How can a small protein grip a surface where greasy and charged groups lie side by side? On this single-stranded DNA-binding protein from Bacteroidales, the site is built mostly of strands that mix aromatic rings and valines with arginines and acids, so a binder has to cover hydrocarbon without stranding charges. All structures and outcomes here are computed, and each change in binding is a prediction rather than a measurement.

The target sequence is: MPSINKVILLGHVGKEPDIRYVDQGVCVAQVRLATNEPGYTLANGTQVPERTEWHNVIFWRKLAETVEKYVHTGDAIYVEGKIQSRSYDDKQGITRYITEIWAEDLKLFSSKKDTAPTNG

The starting minibinder, 78 residues long, is: GPLTDRDVDRALRAAARGDEQEMLRFIANVMGIDWPQDDPSNRYLRPSRNPENQRLWREFLRRFRRENPALYRELFGR

Predicted starting complex, target first:
């Protein structure tokens, strides 16, 4: 029986990626990725503002190392991945439930060609 | 629920068959990785302070190195 678990995001990095090393070995990174829904005006003249959705995107191993080297606050990135849900008991014995996006592909866009500081 | 020796076995079998995501799921849980509360001051993760998780981590690494030394070296550099 087929099923699909696929996430596709194109957005902007909200803060410096959080880079961690498990037992001084495998790299894991979290990126807070923002995607925007544009604002619009209702028929009665009411302005509906644009809305930002925040995503927790997790990268492992080589993708995480790429994030560490090349991904910074404000960068546009394209991500493909899966929704991953897990639970663990913390040190107080409380079960924590975590839902994340685990990245499988990352596309970077060059920022070195931008010489004008004021264009977004 | 809490991690057990079954979770170690499952992670090692996943590694042996190339199921990287299932293996990494165990690693994330035994480390207690939880990004919403993250303090970026310590970039080097160690097993959570739970003594059972510390024991499970040591057992996982010991068996992993023995049973899948090539992947172990790739992930941990040894």
């Amino acid at each position: 029986m087929p099923s699909i678990n696929k996430v596709i995001l194109l957005g902007h990095v909200g803060k410096e990626p959080d880079i961690r090393y498990v037992d001084q070995g495998v790299c894991v990174a979290q990126v807070r990725l923002a995607t925007n829904e544009p604002g619009y005006t209702l028929a009665n003249g009411t302005q509906v503002p644009e809305r930002t959705e925040w995503h927790n995107v997790i990268f492992w191993r080589k993708l995480a190392e790429t994030v560490e080297k090349y991904v910074h606050t404000g960068d546009a990135i394209y991500v493909e991945g899966k929704i991953q849900s897990r639970s663990y008991d913390d040190k107080q014995g409380i079960t924590r439930y975590i839902t994340e996006i685990w990245a499988e592909d990352l596309k970077l866009f060059s920022s070195k060609k931008d010489t004008a500081p004021t264009n977004g | 629920g809490p991690l057990t020796d079954r979770d170690v076995d499952r992670a090692l079998r996943a590694a042996a068959r190339g199921d990287e995501q299932e293996m990494l799921r165990f690693i994330a849980n035994v480390m207690g990785i939880d990004w919403p509360q993250d303090d970026p001051s310590n970039r080097y993760l160690r097993p959570s302070r739970n003594p059972e998780n510390q024991r499970l981590w040591r057992e996982f690494l010991r068996r992993f190195r023995r049973e899948n030394p090539a992947l172990y070296r790739e992930l941990f550099g040894r």

Each variant is made from, and compared with, the working design, meaning the best one so far. Substitutions always refer to the binder.

What does G32A do in the loop after helix 2?

The predicted effect is positive. Gly32 only grazes target Tyr88, whereas Ala32 rests against it, so the added methyl probably covers some exposed ring surface. Ala32 joins the working design.

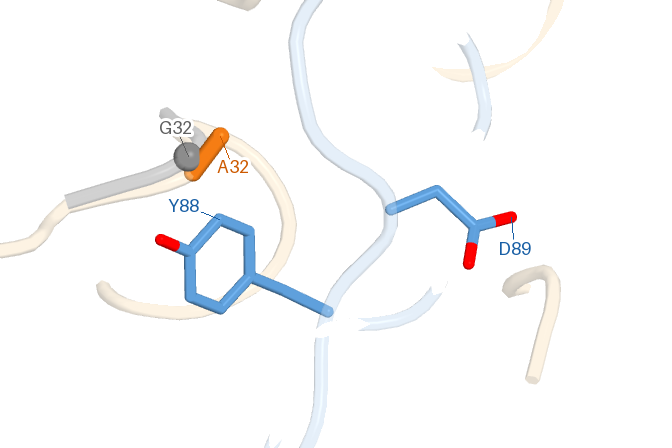
G32A is shown near target Tyr88 and Asp89, with the old residue gray, the new one orange and the target's residues blue. Here and below, any dashes link polar atoms that lie close in one sampled model; the text counts only contacts that most of the models share.

How does R43V/F76G, in the loop and helix 4, fare?

It is predicted to be very damaging. Val43 keeps the backbone hydrogen bond to target Tyr21 but loses arginine's salt bridge to target Glu68, and Gly76 gives up a ring that lay against target Asp23. Binder Tyr44 and Leu45 also lose packing. Glycine may both uncover the target and loosen the helix, though the two substitutions cannot be separated.

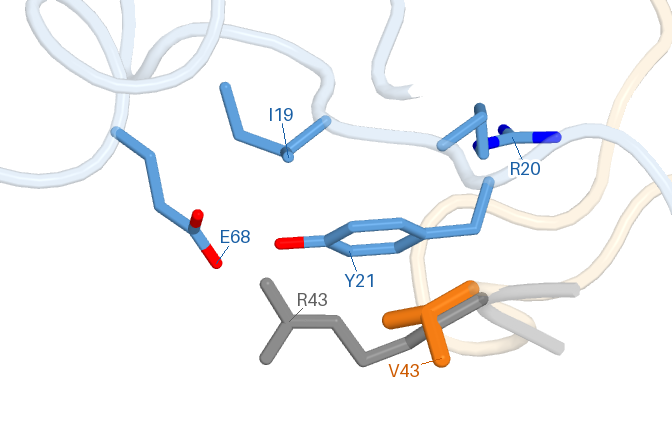
R43V is shown with target Arg20, Tyr21 and Glu68.

What about L24Y/N29L/M31F/N42R, mostly in helix 2?

This variant is predicted to be advantageous, and all four substitutions are kept. Tyr24 takes over leucine's place against target Trp60 and Trp102. Leu29 still lies along target Arg86, without asparagine's hydrogen bond, and Phe31 reaches target Asp23 as well as Val22. In the loop, Arg42 loses a backbone hydrogen bond to target Arg20 and brings like charge near Arg20 and Lys91. Broader aromatic packing may outweigh that cost, but no single substitution can be credited.

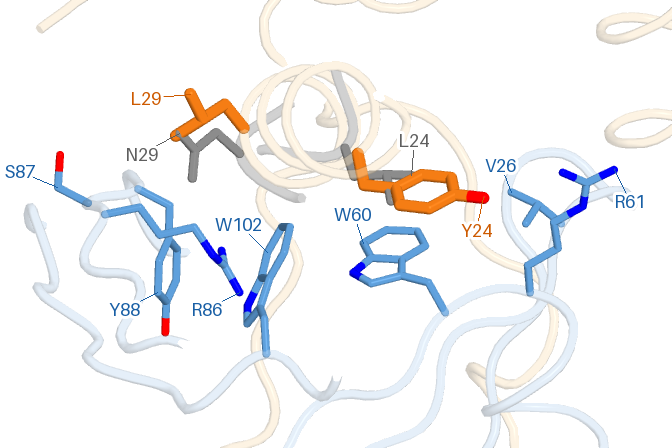
L24Y and N29L appear with target Trp60, Arg86 and Trp102.

Does E59R, a charge reversal in helix 3, matter?

Its predicted effect is neutral. Neither side chain makes a lasting contact with the target, which probably explains the tolerance. The working design retains Glu59.

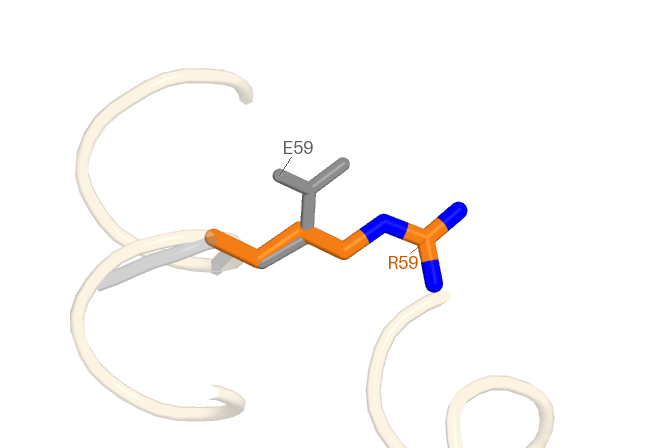
E59R is shown with no target residue near enough to draw.

What happens with F31N/W35H?

The predicted effect is strongly negative, and the binder can no longer be placed reliably. In the working design, Phe31 covers target Val22 and Asp23. Loop residue Trp35 nestles among target Asp18, Arg20, Val28, Ala29, Gln30 and Ile58 while hydrogen-bonding to Glu100. Smaller, more polar side chains probably fill these spaces poorly.

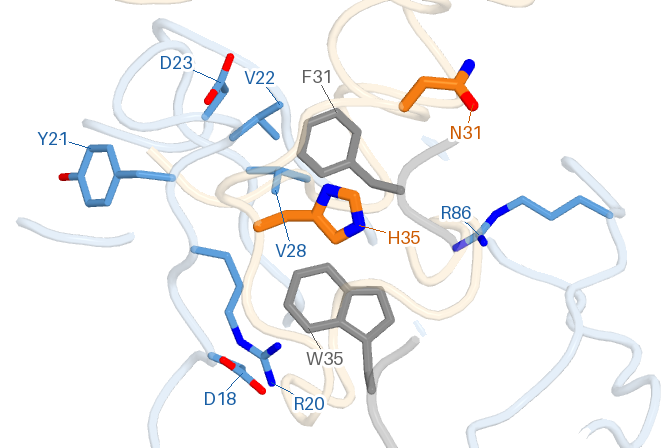
W35H and F31N are overlaid on the earlier pose near target Asp18, Arg20, Val22 and Val28.

How does A28H/A32S compare?

It is predicted to be damaging. His28, in helix 2, adds target Trp60 to alanine's contacts with Arg86 and Trp102, but Ser32 lets go of target Tyr88. Binder Arg25 and Asp34 each lose a hydrogen bond too, suggesting that the extra contact comes at the expense of the surrounding fit.

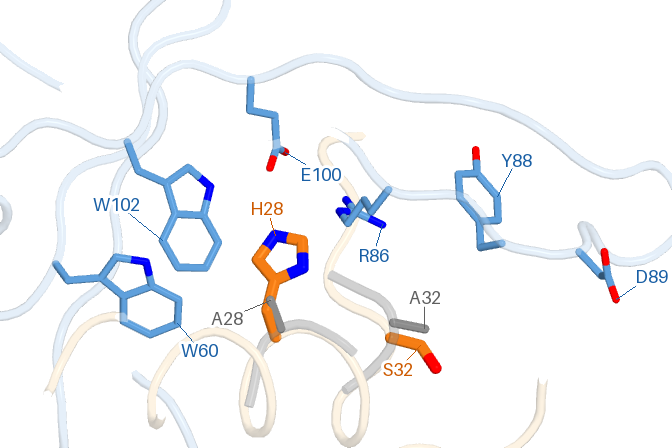
A28H and A32S are drawn with target Trp60, Arg86, Tyr88 and Trp102.

What follows from F31I/D39N?

A large negative effect is predicted, with no dependable bound arrangement. Loop residue Asp39 only brushes target Arg20, while Phe31 lies over target Val22 and Asp23. Branched isoleucine may be a poor stand-in for a flat ring, although the lost charge could also contribute.

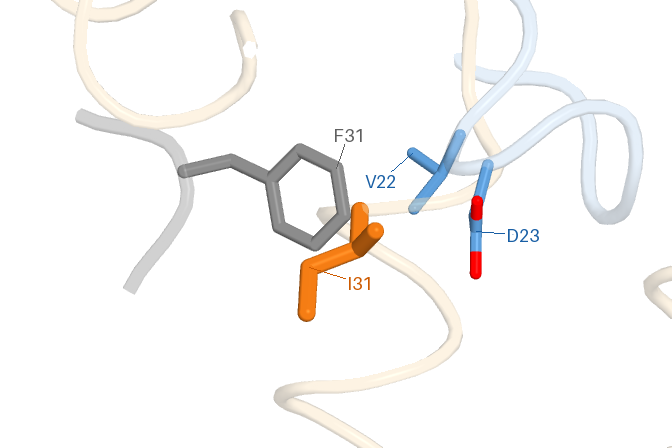
F31I is overlaid on the earlier pose beside target Val22 and Asp23.

And D39H/W57Y?

This pair is predicted to be severely damaging, and its placement is uncertain. Trp57, in helix 3, covers target Val22 and Asp23 and hydrogen-bonds to the latter. Tyrosine can also donate a hydrogen bond, but perhaps not with the right geometry. Any share due to His39 is unresolved.

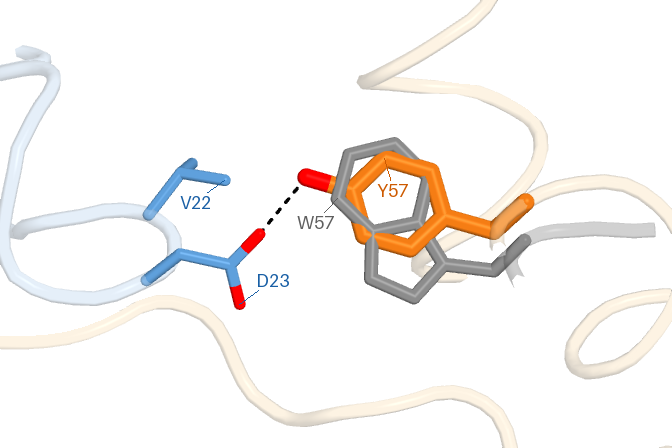
W57Y is shown with target Val22 and Asp23.

What comes of R25G/I33P?

The predicted effect is sharply negative. Gly25, in helix 2, forfeits arginine's hydrogen bonds to target Gln84 and the Ser85 backbone. Pro33 meets target Tyr88 but loses isoleucine's contact with Trp60 and its backbone hydrogen bond to Arg86. Binder Ala32 and Asp34 lose interactions with Tyr88, suggesting that the loop is reshaped.

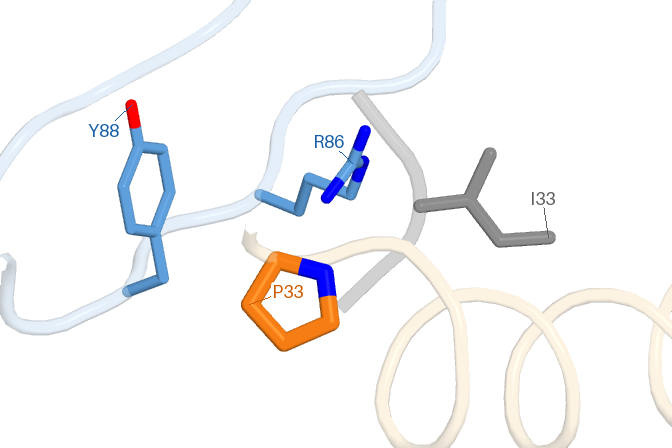
I33P appears near target Arg86 and Tyr88, with the old binder overlaid on the new pose.

How does the loop respond to D38L/R43L?

The predicted effect is positive, and both leucines enter the working design. Asp38 has no stable contact, whereas Leu38 leans on target Arg20, whose long side chain offers hydrocarbon as well as charge. Leu43 preserves the packing and backbone hydrogen bond with target Tyr21. The salt bridge to target Glu68 disappears, so it seems dispensable in this setting.

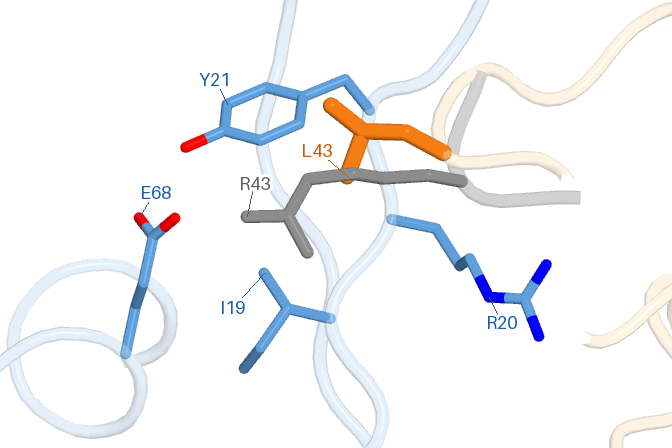
R43L is drawn with target Arg20, Tyr21 and Glu68.

What does W35K/W57N do?

It is predicted to be highly damaging, leaving no trustworthy model of the complex. Trp35 spans the patch around target Val28 and Ile58, and Trp57 covers target Val22 and Asp23. Each combines a broad ring with a hydrogen bond, which flexible lysine and small asparagine are unlikely to reproduce.

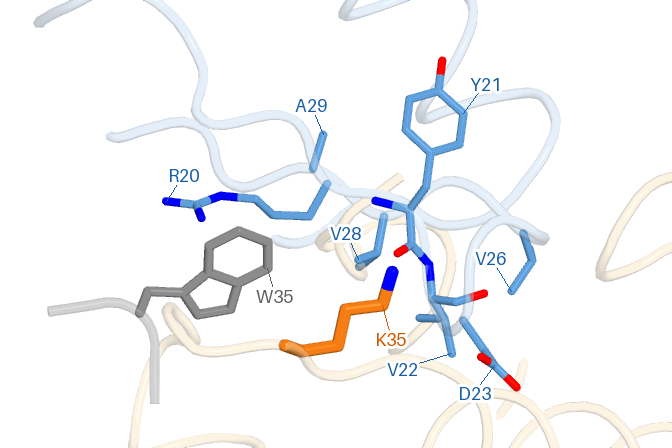
W35K is overlaid on the earlier pose near target Arg20, Val28 and Ala29.

Where does Q21R/D39Q/L45F/L61F lead?

The predicted effect is strongly negative, and the new contacts cannot be assigned. Binder Gln21 and Leu61 are peripheral, and Asp39 bonds to target Arg20 through its backbone. Loop residue Leu45 fits against target Arg20 and Val22 while pairing its backbone with Tyr21 and Asp23. A ring might disturb that pairing, but it is only one of four suspects.

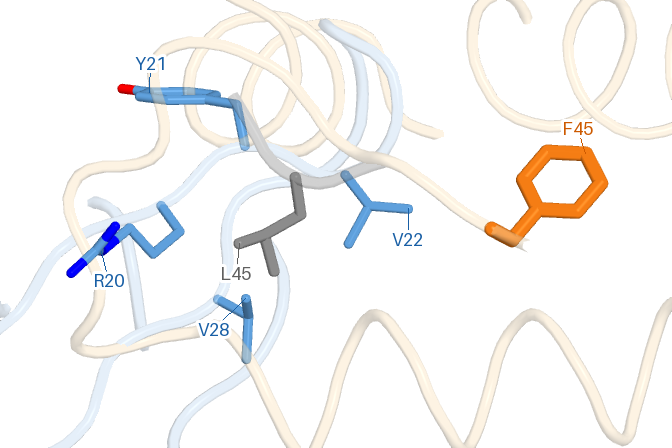
L45F is overlaid on the earlier pose with target Arg20, Tyr21, Val22 and Val28.

What about L45S alone?

This single substitution is predicted to be very damaging, with no settled position for the binder. Serine could in principle make the same backbone hydrogen bonds, so leucine's packing on target Arg20 and Val22 probably holds this stretch in register.

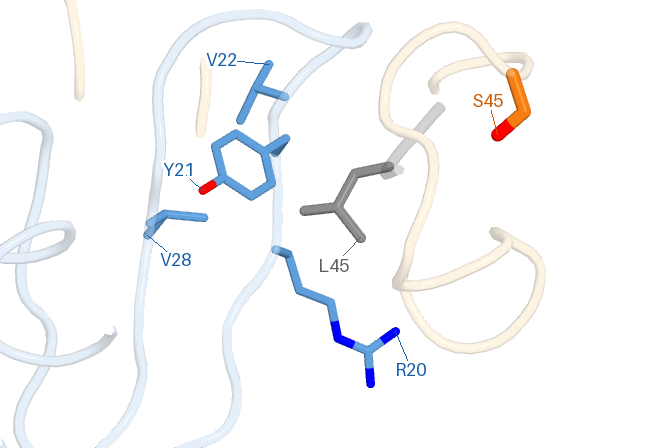
L45S is overlaid on the earlier pose beside target Arg20, Tyr21 and Val22.

How does L38Y fare?

Its predicted effect is large and negative. Leu38 rests on target Arg20, but Tyr38 finds no lasting partner, and binder Asp34 loses contact with target Ile98. The longer, rigid side chain apparently cannot take up leucine's position.

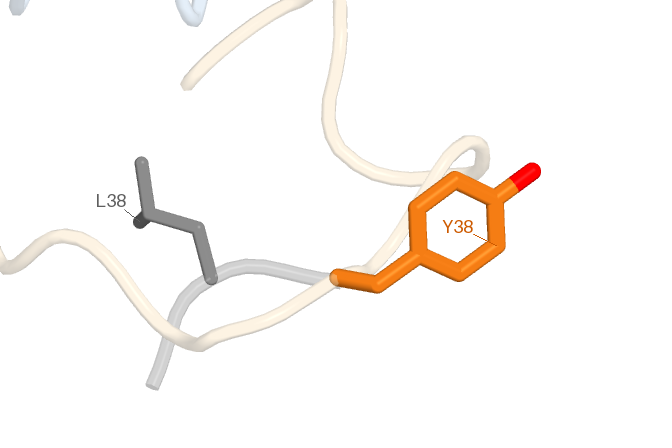
L38Y is shown with the old binder overlaid on the new pose and no target residue near enough to draw.

What happens with D34Y/L43Q/L45Y/F76E?

The variant is predicted to be severely damaging and has no reliable bound structure. It alters Asp34, which hydrogen-bonds to target Tyr88, both leucines that pair with target Tyr21, and Phe76, which now covers target Val22, Gly25 and Val26. Glutamate probably suits that nonpolar patch poorly, but any of the four could contribute.

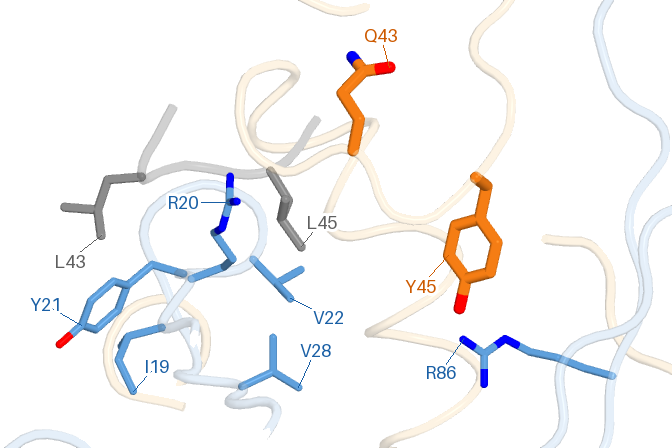
L45Y and L43Q are overlaid on the earlier pose near target Arg20, Tyr21 and Val22.

And Y24F/L29W/A32F/D34N?

The predicted effect is strongly negative, with the binding geometry unresolved. The replaced residues meet target Trp60, Trp102, Arg86 and Tyr88. Large rings at binder positions 29 and 32 may crowd this surface, although losing the Tyr24 hydroxyl or the Asp34 charge could matter too.

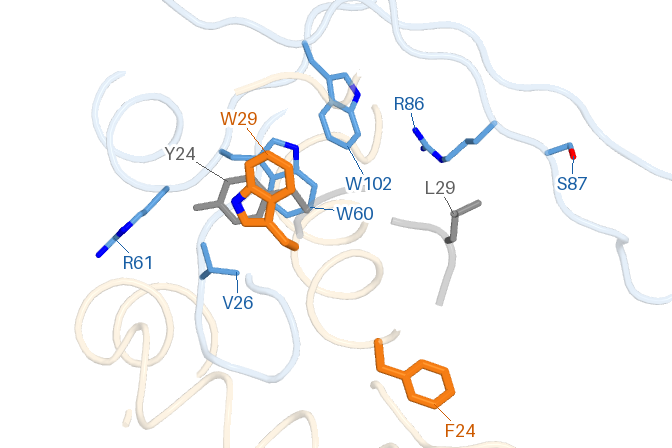
Y24F and L29W are overlaid on the earlier pose with target Trp60, Arg86 and Trp102.

How does F31M/L38K compare?

It is predicted to be highly damaging, and no convincing complex emerges. Met31 restores the starting residue at target Val22, while Lys38 puts a positive charge where leucine meets target Arg20. Since earlier designs accommodate methionine, repulsion is a plausible but unproven cause.

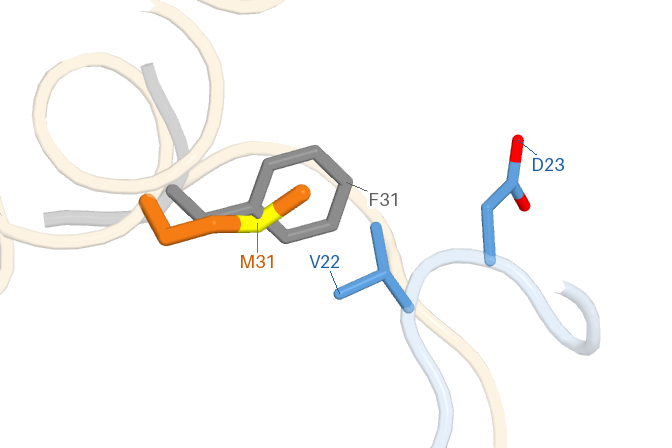
F31M is overlaid on the earlier pose beside target Val22 and Asp23.

What does A28P/L29F/L61M/E74R do across three helices?

A large negative effect is predicted, without a credible placement. Proline may distort helix 2 where Ala28 and Leu29 meet target Arg86, and Arg74 replaces the salt bridge to target Arg61 with likely repulsion. The roles of Phe29 and peripheral Met61 are unclear.

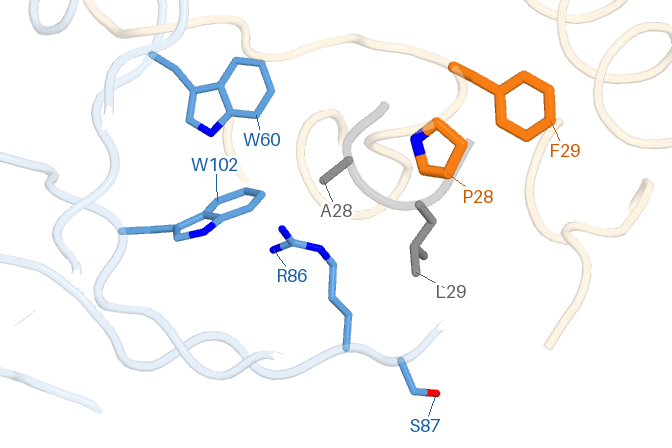
A28P and L29F are overlaid on the earlier pose near target Trp60, Arg86 and Trp102.

What comes of R25F/D34Y?

The pair is predicted to be very damaging, and the binder's position is uncertain. Arg25 hydrogen-bonds to target Gln84 and Ser85, and Asp34 to target Tyr88. Rings probably cannot replace these directional links, even with aromatic target residues nearby.

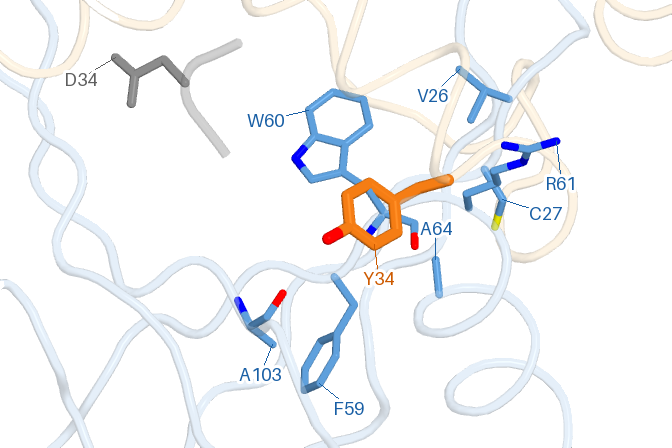
D34Y is overlaid on the earlier pose, with target Phe59, Trp60 and Arg61 drawn.

Which design comes out best overall?

It carries L24Y/N29L/M31F/G32A/D38L/N42R/R43L. Its predicted binding is far better than that of the starting design, and its interface is modelled with confidence.

Its sequence is: GPLTDRDVDRALRAAARGDEQEMYRFIALVFAIDWPQLDPSRLYLRPSRNPENQRLWREFLRRFRRENPALYRELFGR

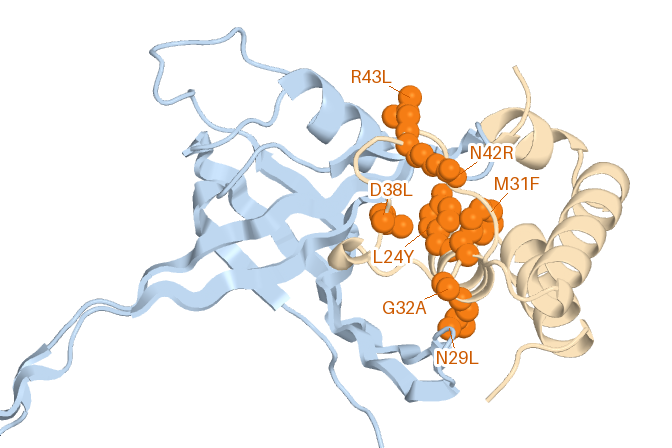
The whole complex shows the target in pale blue, the binder in pale orange and the substituted side chains as orange spheres.

What, then, does this target want from a binder?

The predictions favor closely fitted hydrophobic cover around target Arg20 to Asp23: leucines at binder positions 38, 43 and 45, the latter two also pairing backbones with the target, and rings at 31, 57 and 76. Binder Trp35 covers the neighboring strands. Single substitutions support Leu38, Leu45 and Ala32 directly, while the other interface preferences rest on combined changes.

Along target Trp60, Trp102, Arg86 and Tyr88, the predictions favor binder Tyr24, Leu29 and small alanines at 28 and 32, with polar links from Arg25, Asp34 and Glu74. They argue against shrinking the tryptophans, exchanging fitted leucines for rings or polar groups, and placing glycine or proline in the contacting segments.